Designing a nanobody against a bacterial thioredoxin

The target is thioredoxin from a Candidatus Saccharibacteria bacterium, possibly a single domain of the protein: MKLVILYRPLSEHGSKTEEFMREYRRIYPESKIEVIEIDTREGMAMASLYDVVQYPAILALRTDGSVADIWQGDNFPLMQEVLATTRT

The starting nanobody is: QVQLVETGGGLVQAGGSLRLSCAASGRTSGIETMAWFRQAPGTEREFVALIKKDGGTEYADSVKGRFVISRDNDKNMAYLQMNSLKSEDTAIYYCGAANLILTSVSNPGLFIDYWGQGTQVTVSS

This is the structural model for those sequences.
């Protein structure tokens, strides 16, 4: 299971996204987390592939690339919600 | 804890080559990204190159085509082959490592978890 975080730095929610990543990594240091800036070729390709239309976004992806869960928009999930998805 | 130790710095003539090495020790299993940064006197530390565990690489525009980053995941080593060196490449070179996978990130330094002490590279004309 991998988390992919799509965000825009220096945006309204960029700092909160960075804080979320920092805290999640501190608590769950073995988690695989990929960070991608949305305003890049790679970020736009990822958003198109998984139909992400709001930012920031957190995608929980299985090893085959299928989606376990998606959180997108202004309301960040609780870390316990994200962890519960990665443990299943 | 992860410790990073850089080697391979030194004095080299313009147009020459150097190879830097970075050895990671400690709890290295969580390291996804290894990177090189550099800092010249009076400037901020700048990104040079990064390499992900899967082999994906990214370079600063100023070094593309001249520098090659590589890694040996089994030995927890990263390398920076620096070719066609210029006086502008003179700096302290720092190895960095991150537990995050960094893809197309404009400021990779924000996400570096561990830093080495640096190794001096001096390019003379």
């Amino acid at each position: 299971m991998k988390l992919v975080i799509l965000y825009r730095p220096l945006s309204e929610h960029g700092s909160k996204t960075e804080e979320f990543m920092r805290e999640y990594r501190r608590i769950y240091p073995e988690s695989k987390i990929e960070v991608i800036e949305i305003d890049t070729r790679e970020g736009m390709a990822m958003a198109s592939l998984y139909d992400v239309v709001q930012y920031p976004a957190i995608l929980a992806l299985r090893t085959d690339g299928s989606v376990a869960d998606i959180w997108q928009g202004d309301n960040f999930p609780l870390m316990q919600e994200v962890l519960a998805t990665t443990r299943t | 804890q992860v410790q990073l130790v850089e080697t391979g710095g030194g004095l080299v003539q313009a147009g020459g080559s150097l190879r830097l090495s970075c050895a990671a020790s400690g709890r290295t299993s969580g390291i996804e990204t290894m990177a090189w940064f550099r800092q010249a006197p009076g400037t901020e530390r700048e990104f040079v190159a990064l390499i992900k565990k899967d082999g994906g690489t990214e370079y600063a525009d100023s070094v593309k085509g001249r520098f090659v980053i590589s890694r040996d995941n089994d030995k927890n080593m990263a390398y920076l082959q620096m070719n066609s060196l210029k006086s502008e490449d003179t700096a302290i070179y720092y190895c960095g490592a991150a537990n995050l996978i960094l893809t197309s990130v404009s400021n990779p330094g924000l996400f570096i978890d561990y830093w080495g002490q640096g190794t001096q590279v001096t390019v003379s004309s």

The nanobody meets the target mainly through its CDR3 loop, which pairs backbone to backbone with the target strand running from K32 to E37. On one side lies a target helix carrying E18, M21 and R25; on the other are the target's T40 and E42. Residues are numbered sequentially along each chain, not by an antibody scheme.

All structures and outcomes here are computed predictions, not laboratory measurements. Each variant is built from and compared with the working design, the best one so far. Substitutions are always in the nanobody, and in CDR3 unless stated otherwise.

What happens with S29H and D113Y, when S29 in CDR1 only grazes the target's E30 and D113 forms a salt bridge with the target's R25? The variant ranks worse. H29 remains peripheral, and Y113 rests against R25 without offering it a charge partner. Losing the salt bridge is a plausible cause, though the two substitutions are not separated.

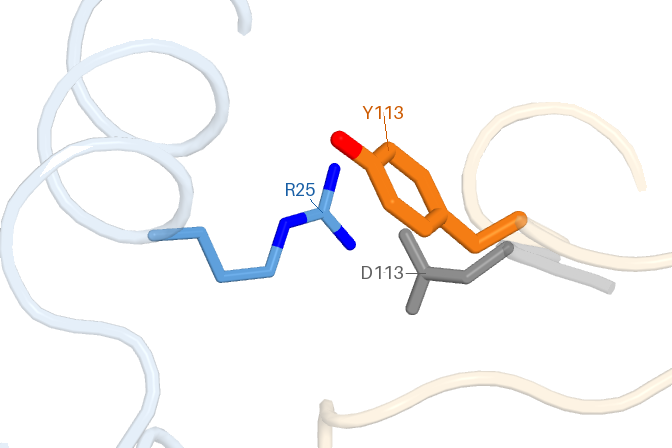
D113Y beside target R25, with the old side chain gray, the new one orange and target residues blue. Here and below, any dashes link polar atoms that lie close in one sampled model; the discussion ignores those that don't recur across predictions.

How do E32R, S104H and F111Y fare together? The nanobody's E32, in CDR1, brushes the target's K32; S104 hydrogen-bonds to the target's E42 and touches T40; F111 lies against the target's Y7, E18 and M21. The result is a predicted loss. R32 hydrogen-bonds to the target backbone at E30 and S31, and H104 keeps the bond to E42 but leaves T40. Y111 trades the helix for the target's V35 and hydrogen bonds with Y7 and E37. The new polar contacts may not repay the packing given up.

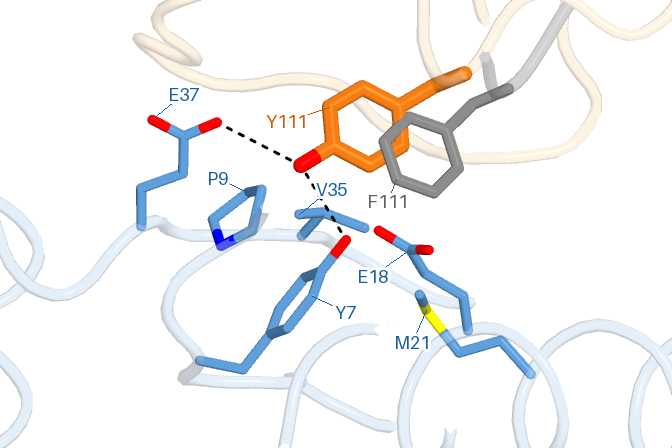
F111Y with target Y7, P9, E18, M21, V35 and E37.

What about G30S, S104N and L110A? G30 in CDR1 has no lasting contact, S104 meets the target's T40 and E42, and L110 just reaches the target's E18. This variant ranks far worse. S30 skims the target's P29, N104 keeps T40 but loses E42, and A110 makes no stable contact. The nanobody's F111 also leaves the target's M21, so the damage may be spread across both sides of the site.

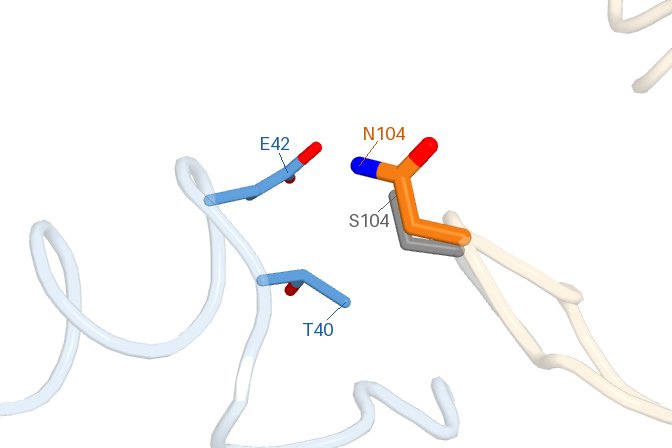
S104N with target T40 and E42.

What does L110R do alone, replacing the leucine that grazes the target's E18? It ranks better and becomes the working design. R110 forms a salt bridge with E18. A leucine has little to offer a carboxylate, whereas arginine's long, positively charged side chain can reach and pair with it, which probably explains the gain.

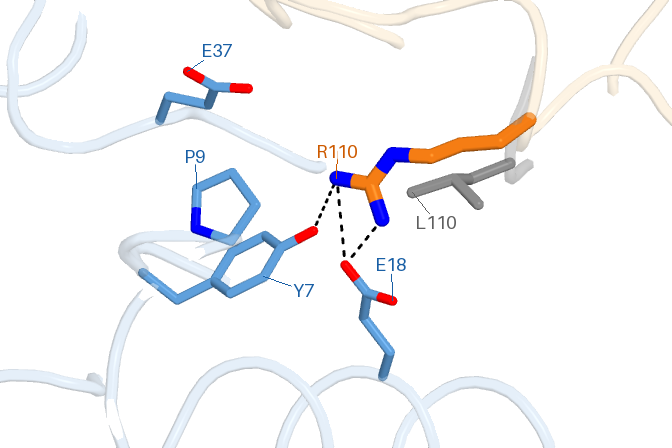
L110R with target Y7, P9, E18 and E37.

How does the design respond to L102F, V105P and D113L, given that L102 and V105 both sit against the target's V35 and D113 pairs with its R25? The predicted loss is large. The nanobody can no longer be placed reliably on the target, so no new contacts can be read. A bulkier ring, a backbone-restricting proline and a missing charge could each contribute.

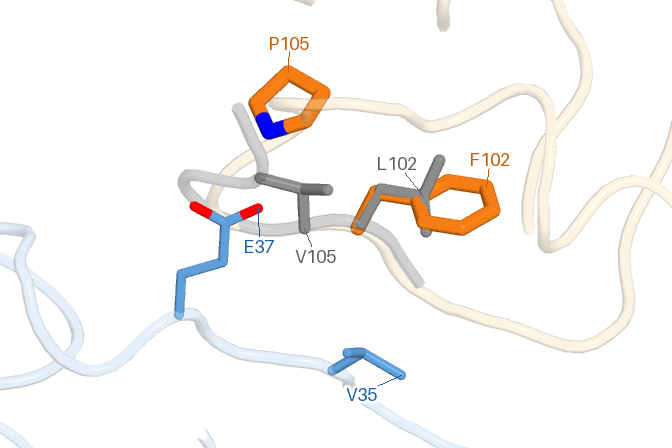
V105P and L102F with target V35 and E37.

What follows from L100S, S104N and R110P? L100 lies across the target's R25, I33 and V35, S104 meets its T40 and E42, and R110 bridges to its E18. The variant ranks far worse. Its position on the target is too uncertain to describe. Serine removes hydrophobic bulk and proline removes the arginine's charge, but the blame cannot be divided among the substitutions.

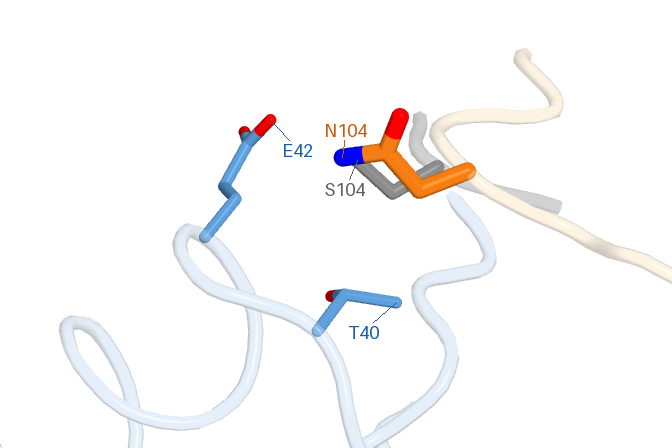
S104N with target T40 and E42.

What is the effect of N99E, T103H and D113Q? N99 lightly touches the target's R25, and D113 forms a salt bridge with it. T103 hydrogen-bonds to the target's E34, rests against I36 and E42, and pairs with the backbone of V35. Together they give a large predicted loss. E99 takes over the salt bridge as Q113 loses contact, H103 keeps the threonine's partners, and the nanobody's L102 comes off V35. With so much preserved, the contacts do not readily explain the size of the drop.

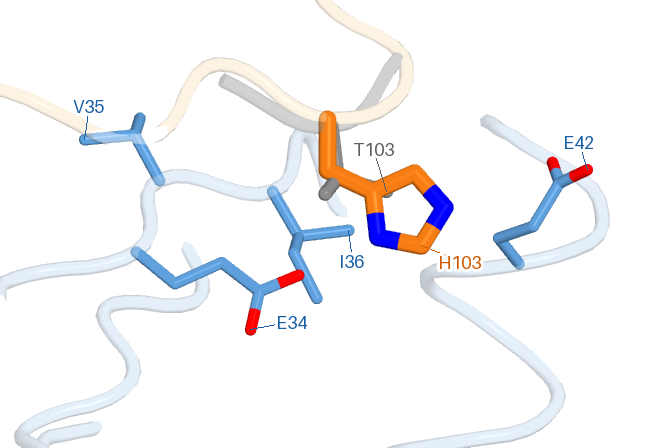
T103H with target E34, V35, I36 and E42.

How does I101L rank, when I101 touches the target's K32, I33 and E34 and makes backbone hydrogen bonds with I33 and V35? It ranks worse. L101 keeps the backbone bonds, but its packing is reduced to E34. Isoleucine branches next to the backbone and favors an extended strand, so its shape may suit this pairing better than leucine's.

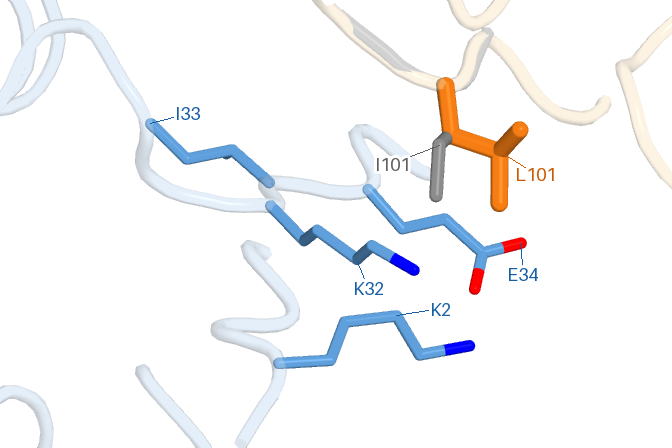
I101L with target K2, K32, I33 and E34.

What comes of L100W with T103S? L100 covers the target's R25, I33 and V35, while T103 hydrogen-bonds to its E34 and touches I36 and E42. The pair brings a predicted gain, and both substitutions enter the working design. W100 keeps the leucine's partners and extends to the target's M21 and R22. S103 retains the E34 bond but lets go of E42, and the nanobody's S104 gains a backbone bond with the target's E37. The broad indole ring plausibly fills the space between helix and strand, although this variant cannot assign the credit.

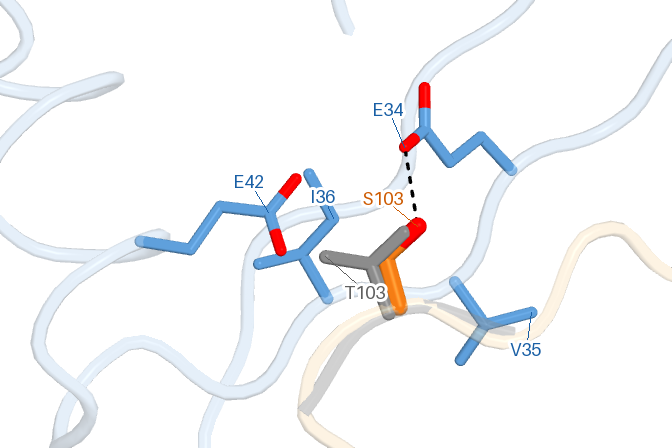
T103S with target E34, V35, I36 and E42.

Where do I101V and R110T leave the design, with I101 paired along the target's I33 to V35 and R110 bridged to its E18? The variant ranks worse. V101 preserves the strand contacts and also touches the target's K32, while T110 merely brushes its R22. The missing salt bridge is the likelier cause, though valine may contribute.

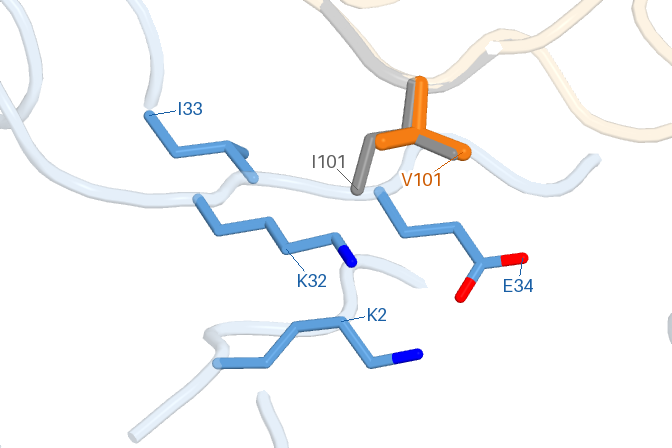
I101V with target K2, K32, I33 and E34.

What about S103V and S106Y, where S103 hydrogen-bonds to the target's E34 and S106 to its E37? This is a predicted loss. V103 rests against E34, I36 and E42 on the target but has no hydroxyl to donate. Y106 reaches the target's L10 and keeps its backbone bond to E37, losing the side-chain bond. Both glutamates give up a serine partner, which the added packing seems unable to offset.

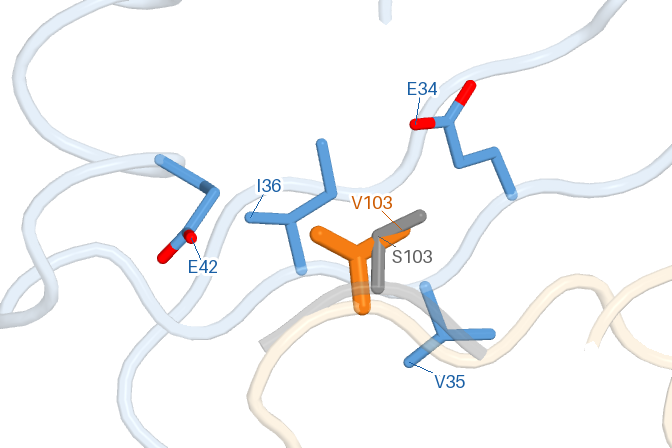
S103V with target E34, V35, I36 and E42.

What happens when V105Y replaces the valine lying against the target's V35? The design ranks far worse. Y105 leaves V35 to hydrogen-bond with the target's Y7 and touch P9 and E37, and the nanobody's S104 loses its backbone bond with E37. The ring probably cannot fit where valine sits and shifts the loop in finding room.

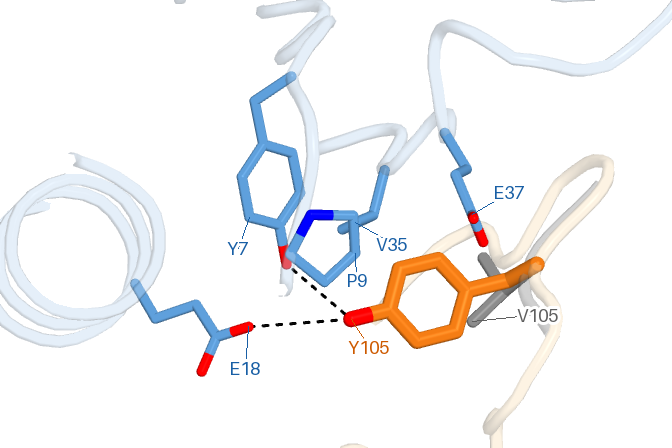
V105Y with target Y7, P9, E18, V35 and E37.

How does S103Y fare, in place of the serine that hydrogen-bonds to the target's E34 and touches I36? A large predicted loss follows. Y103 keeps the backbone pairing with the target's V35 and reaches E42, but the E34 hydrogen bond disappears, as does the backbone bond between the nanobody's S104 and the target's E37. Tyrosine's hydroxyl likely sits too far out to stand in for serine's.

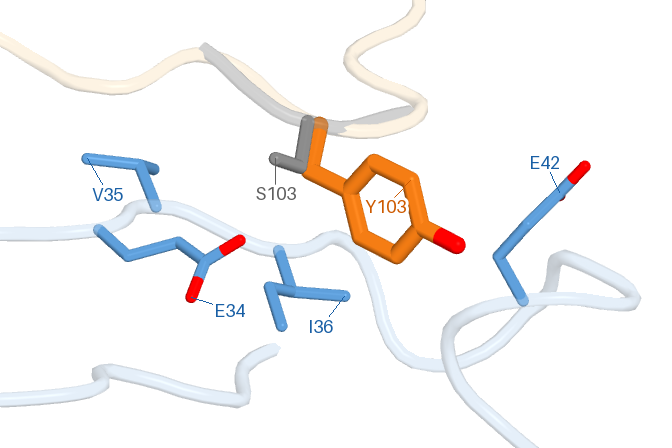
S103Y with target E34, V35, I36 and E42.

What does W100A do, given that W100 spans the target's M21, R22, R25, I33 and V35? It ranks far worse. A100 only skims R25, I33 and V35 and no longer reaches M21 or R22. Since this is a lone substitution, it shows that the working design depends on the tryptophan, probably for the surface it buries.

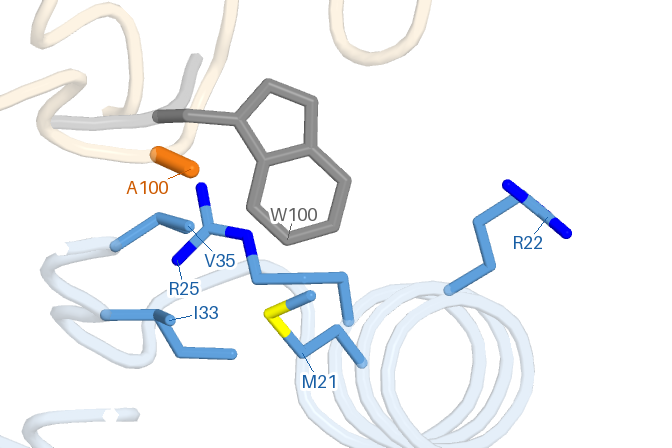
W100A with target M21, R22, R25, I33 and V35.

And W100R, exchanging that same ring between the target's helix and strand for arginine? Here the predicted loss is large. R100 touches the target's R25, I33 and V35, but misses M21 and R22 and brings its positive charge close to that of R25. Repulsion and poorer hydrophobic coverage probably combine, suggesting that size alone is insufficient.

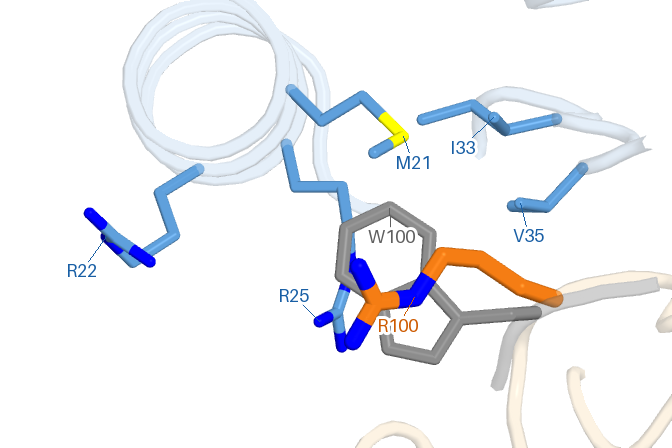
W100R with target M21, R22, R25, I33 and V35.

What is the outcome of S103K, at the serine hydrogen-bonded to the target's E34? The variant ranks far worse. K103 forms a salt bridge with E34, touches the target's I36 and E42, and keeps the backbone pairing, so the contacts alone do not account for the result. Histidine and tyrosine here also appear in much poorer variants, hinting that a large side chain is costly even when its chemistry looks complementary.

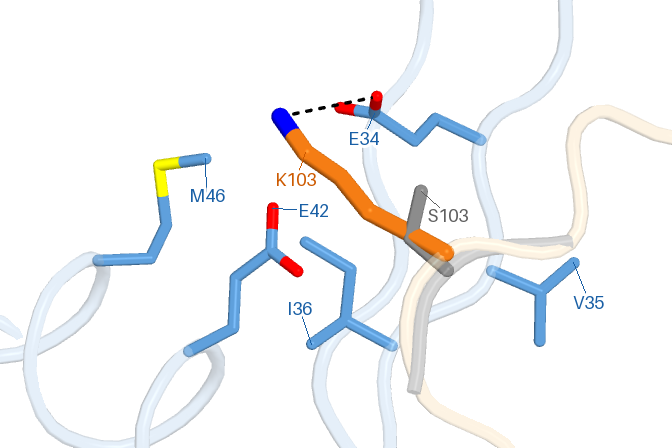
S103K with target E34, V35, I36, E42 and M46.

How does S106N compare, when S106 hydrogen-bonds to the target's E37 through both backbone and side chain? It ranks worse. N106 keeps both bonds and adds packing against E37, and the nanobody's E32 gains a salt bridge with the target's K32. Nothing in these contacts explains the loss; serine may simply fit the loop's geometry more easily.

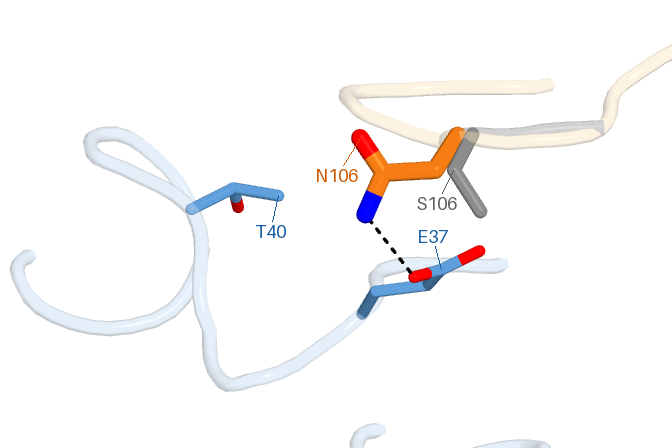
S106N with target E37 and T40.

What results from S103T, P108V and G109L? S103 hydrogen-bonds to the target's E34 and touches I36, while P108 and G109 have no persistent contact with the target. The variant ranks better and becomes the working design. The restored T103 keeps the E34 bond and regains the target's E42, though the nanobody's S104 loses its backbone bond with E37. V108 and L109 stay clear of the target, so any effect of theirs is presumably on loop shape. No one substitution can be credited.

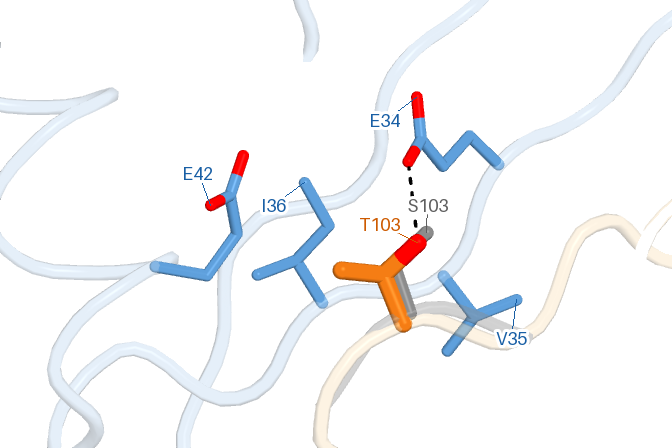
S103T with target E34, V35, I36 and E42.

That variant is the best overall. It carries L100W, P108V, G109L and L110R, ranks far better than the starting nanobody, and has a confidently predicted interface. Its sequence is: QVQLVETGGGLVQAGGSLRLSCAASGRTSGIETMAWFRQAPGTEREFVALIKKDGGTEYADSVKGRFVISRDNDKNMAYLQMNSLKSEDTAIYYCGAANWILTSVSNVLRFIDYWGQGTQVTVSS

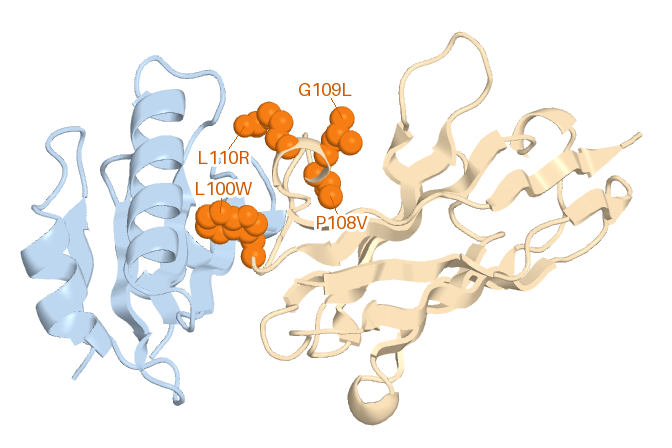
The final complex, with the target pale blue, the nanobody pale orange and side chains that differ from the start as orange spheres.

The predictions favor a CDR3 that pairs with the target's strand through the backbone of nanobody residues 101 and 103, with isoleucine preferred to leucine at 101. They favor a broad hydrophobic side chain at 100, with tryptophan spanning the target's M21, R22, R25, I33 and V35. The nanobody's L102, V105 and F111 complete the cover over V35, and F111 also meets M21.

Around this core, the predictions favor small hydroxyl residues facing the target's glutamates: threonine or serine at 103 for E34, and serine at 106 for E37. On the helix they favor opposite charges, with the nanobody's R110 pairing with E18 and its D113 with R25. S104 beside the target's T40 and E42 is retained, although it and D113 are only ever replaced alongside other residues, so the evidence for them is weaker.

The things to avoid are large side chains at nanobody position 103, tyrosine at 105, a tiny or positively charged residue at 100, and giving up the helix salt bridges. An added hydrogen bond or salt bridge does not ensure a predicted gain on this target, where the fit of the loop along the strand appears to matter more.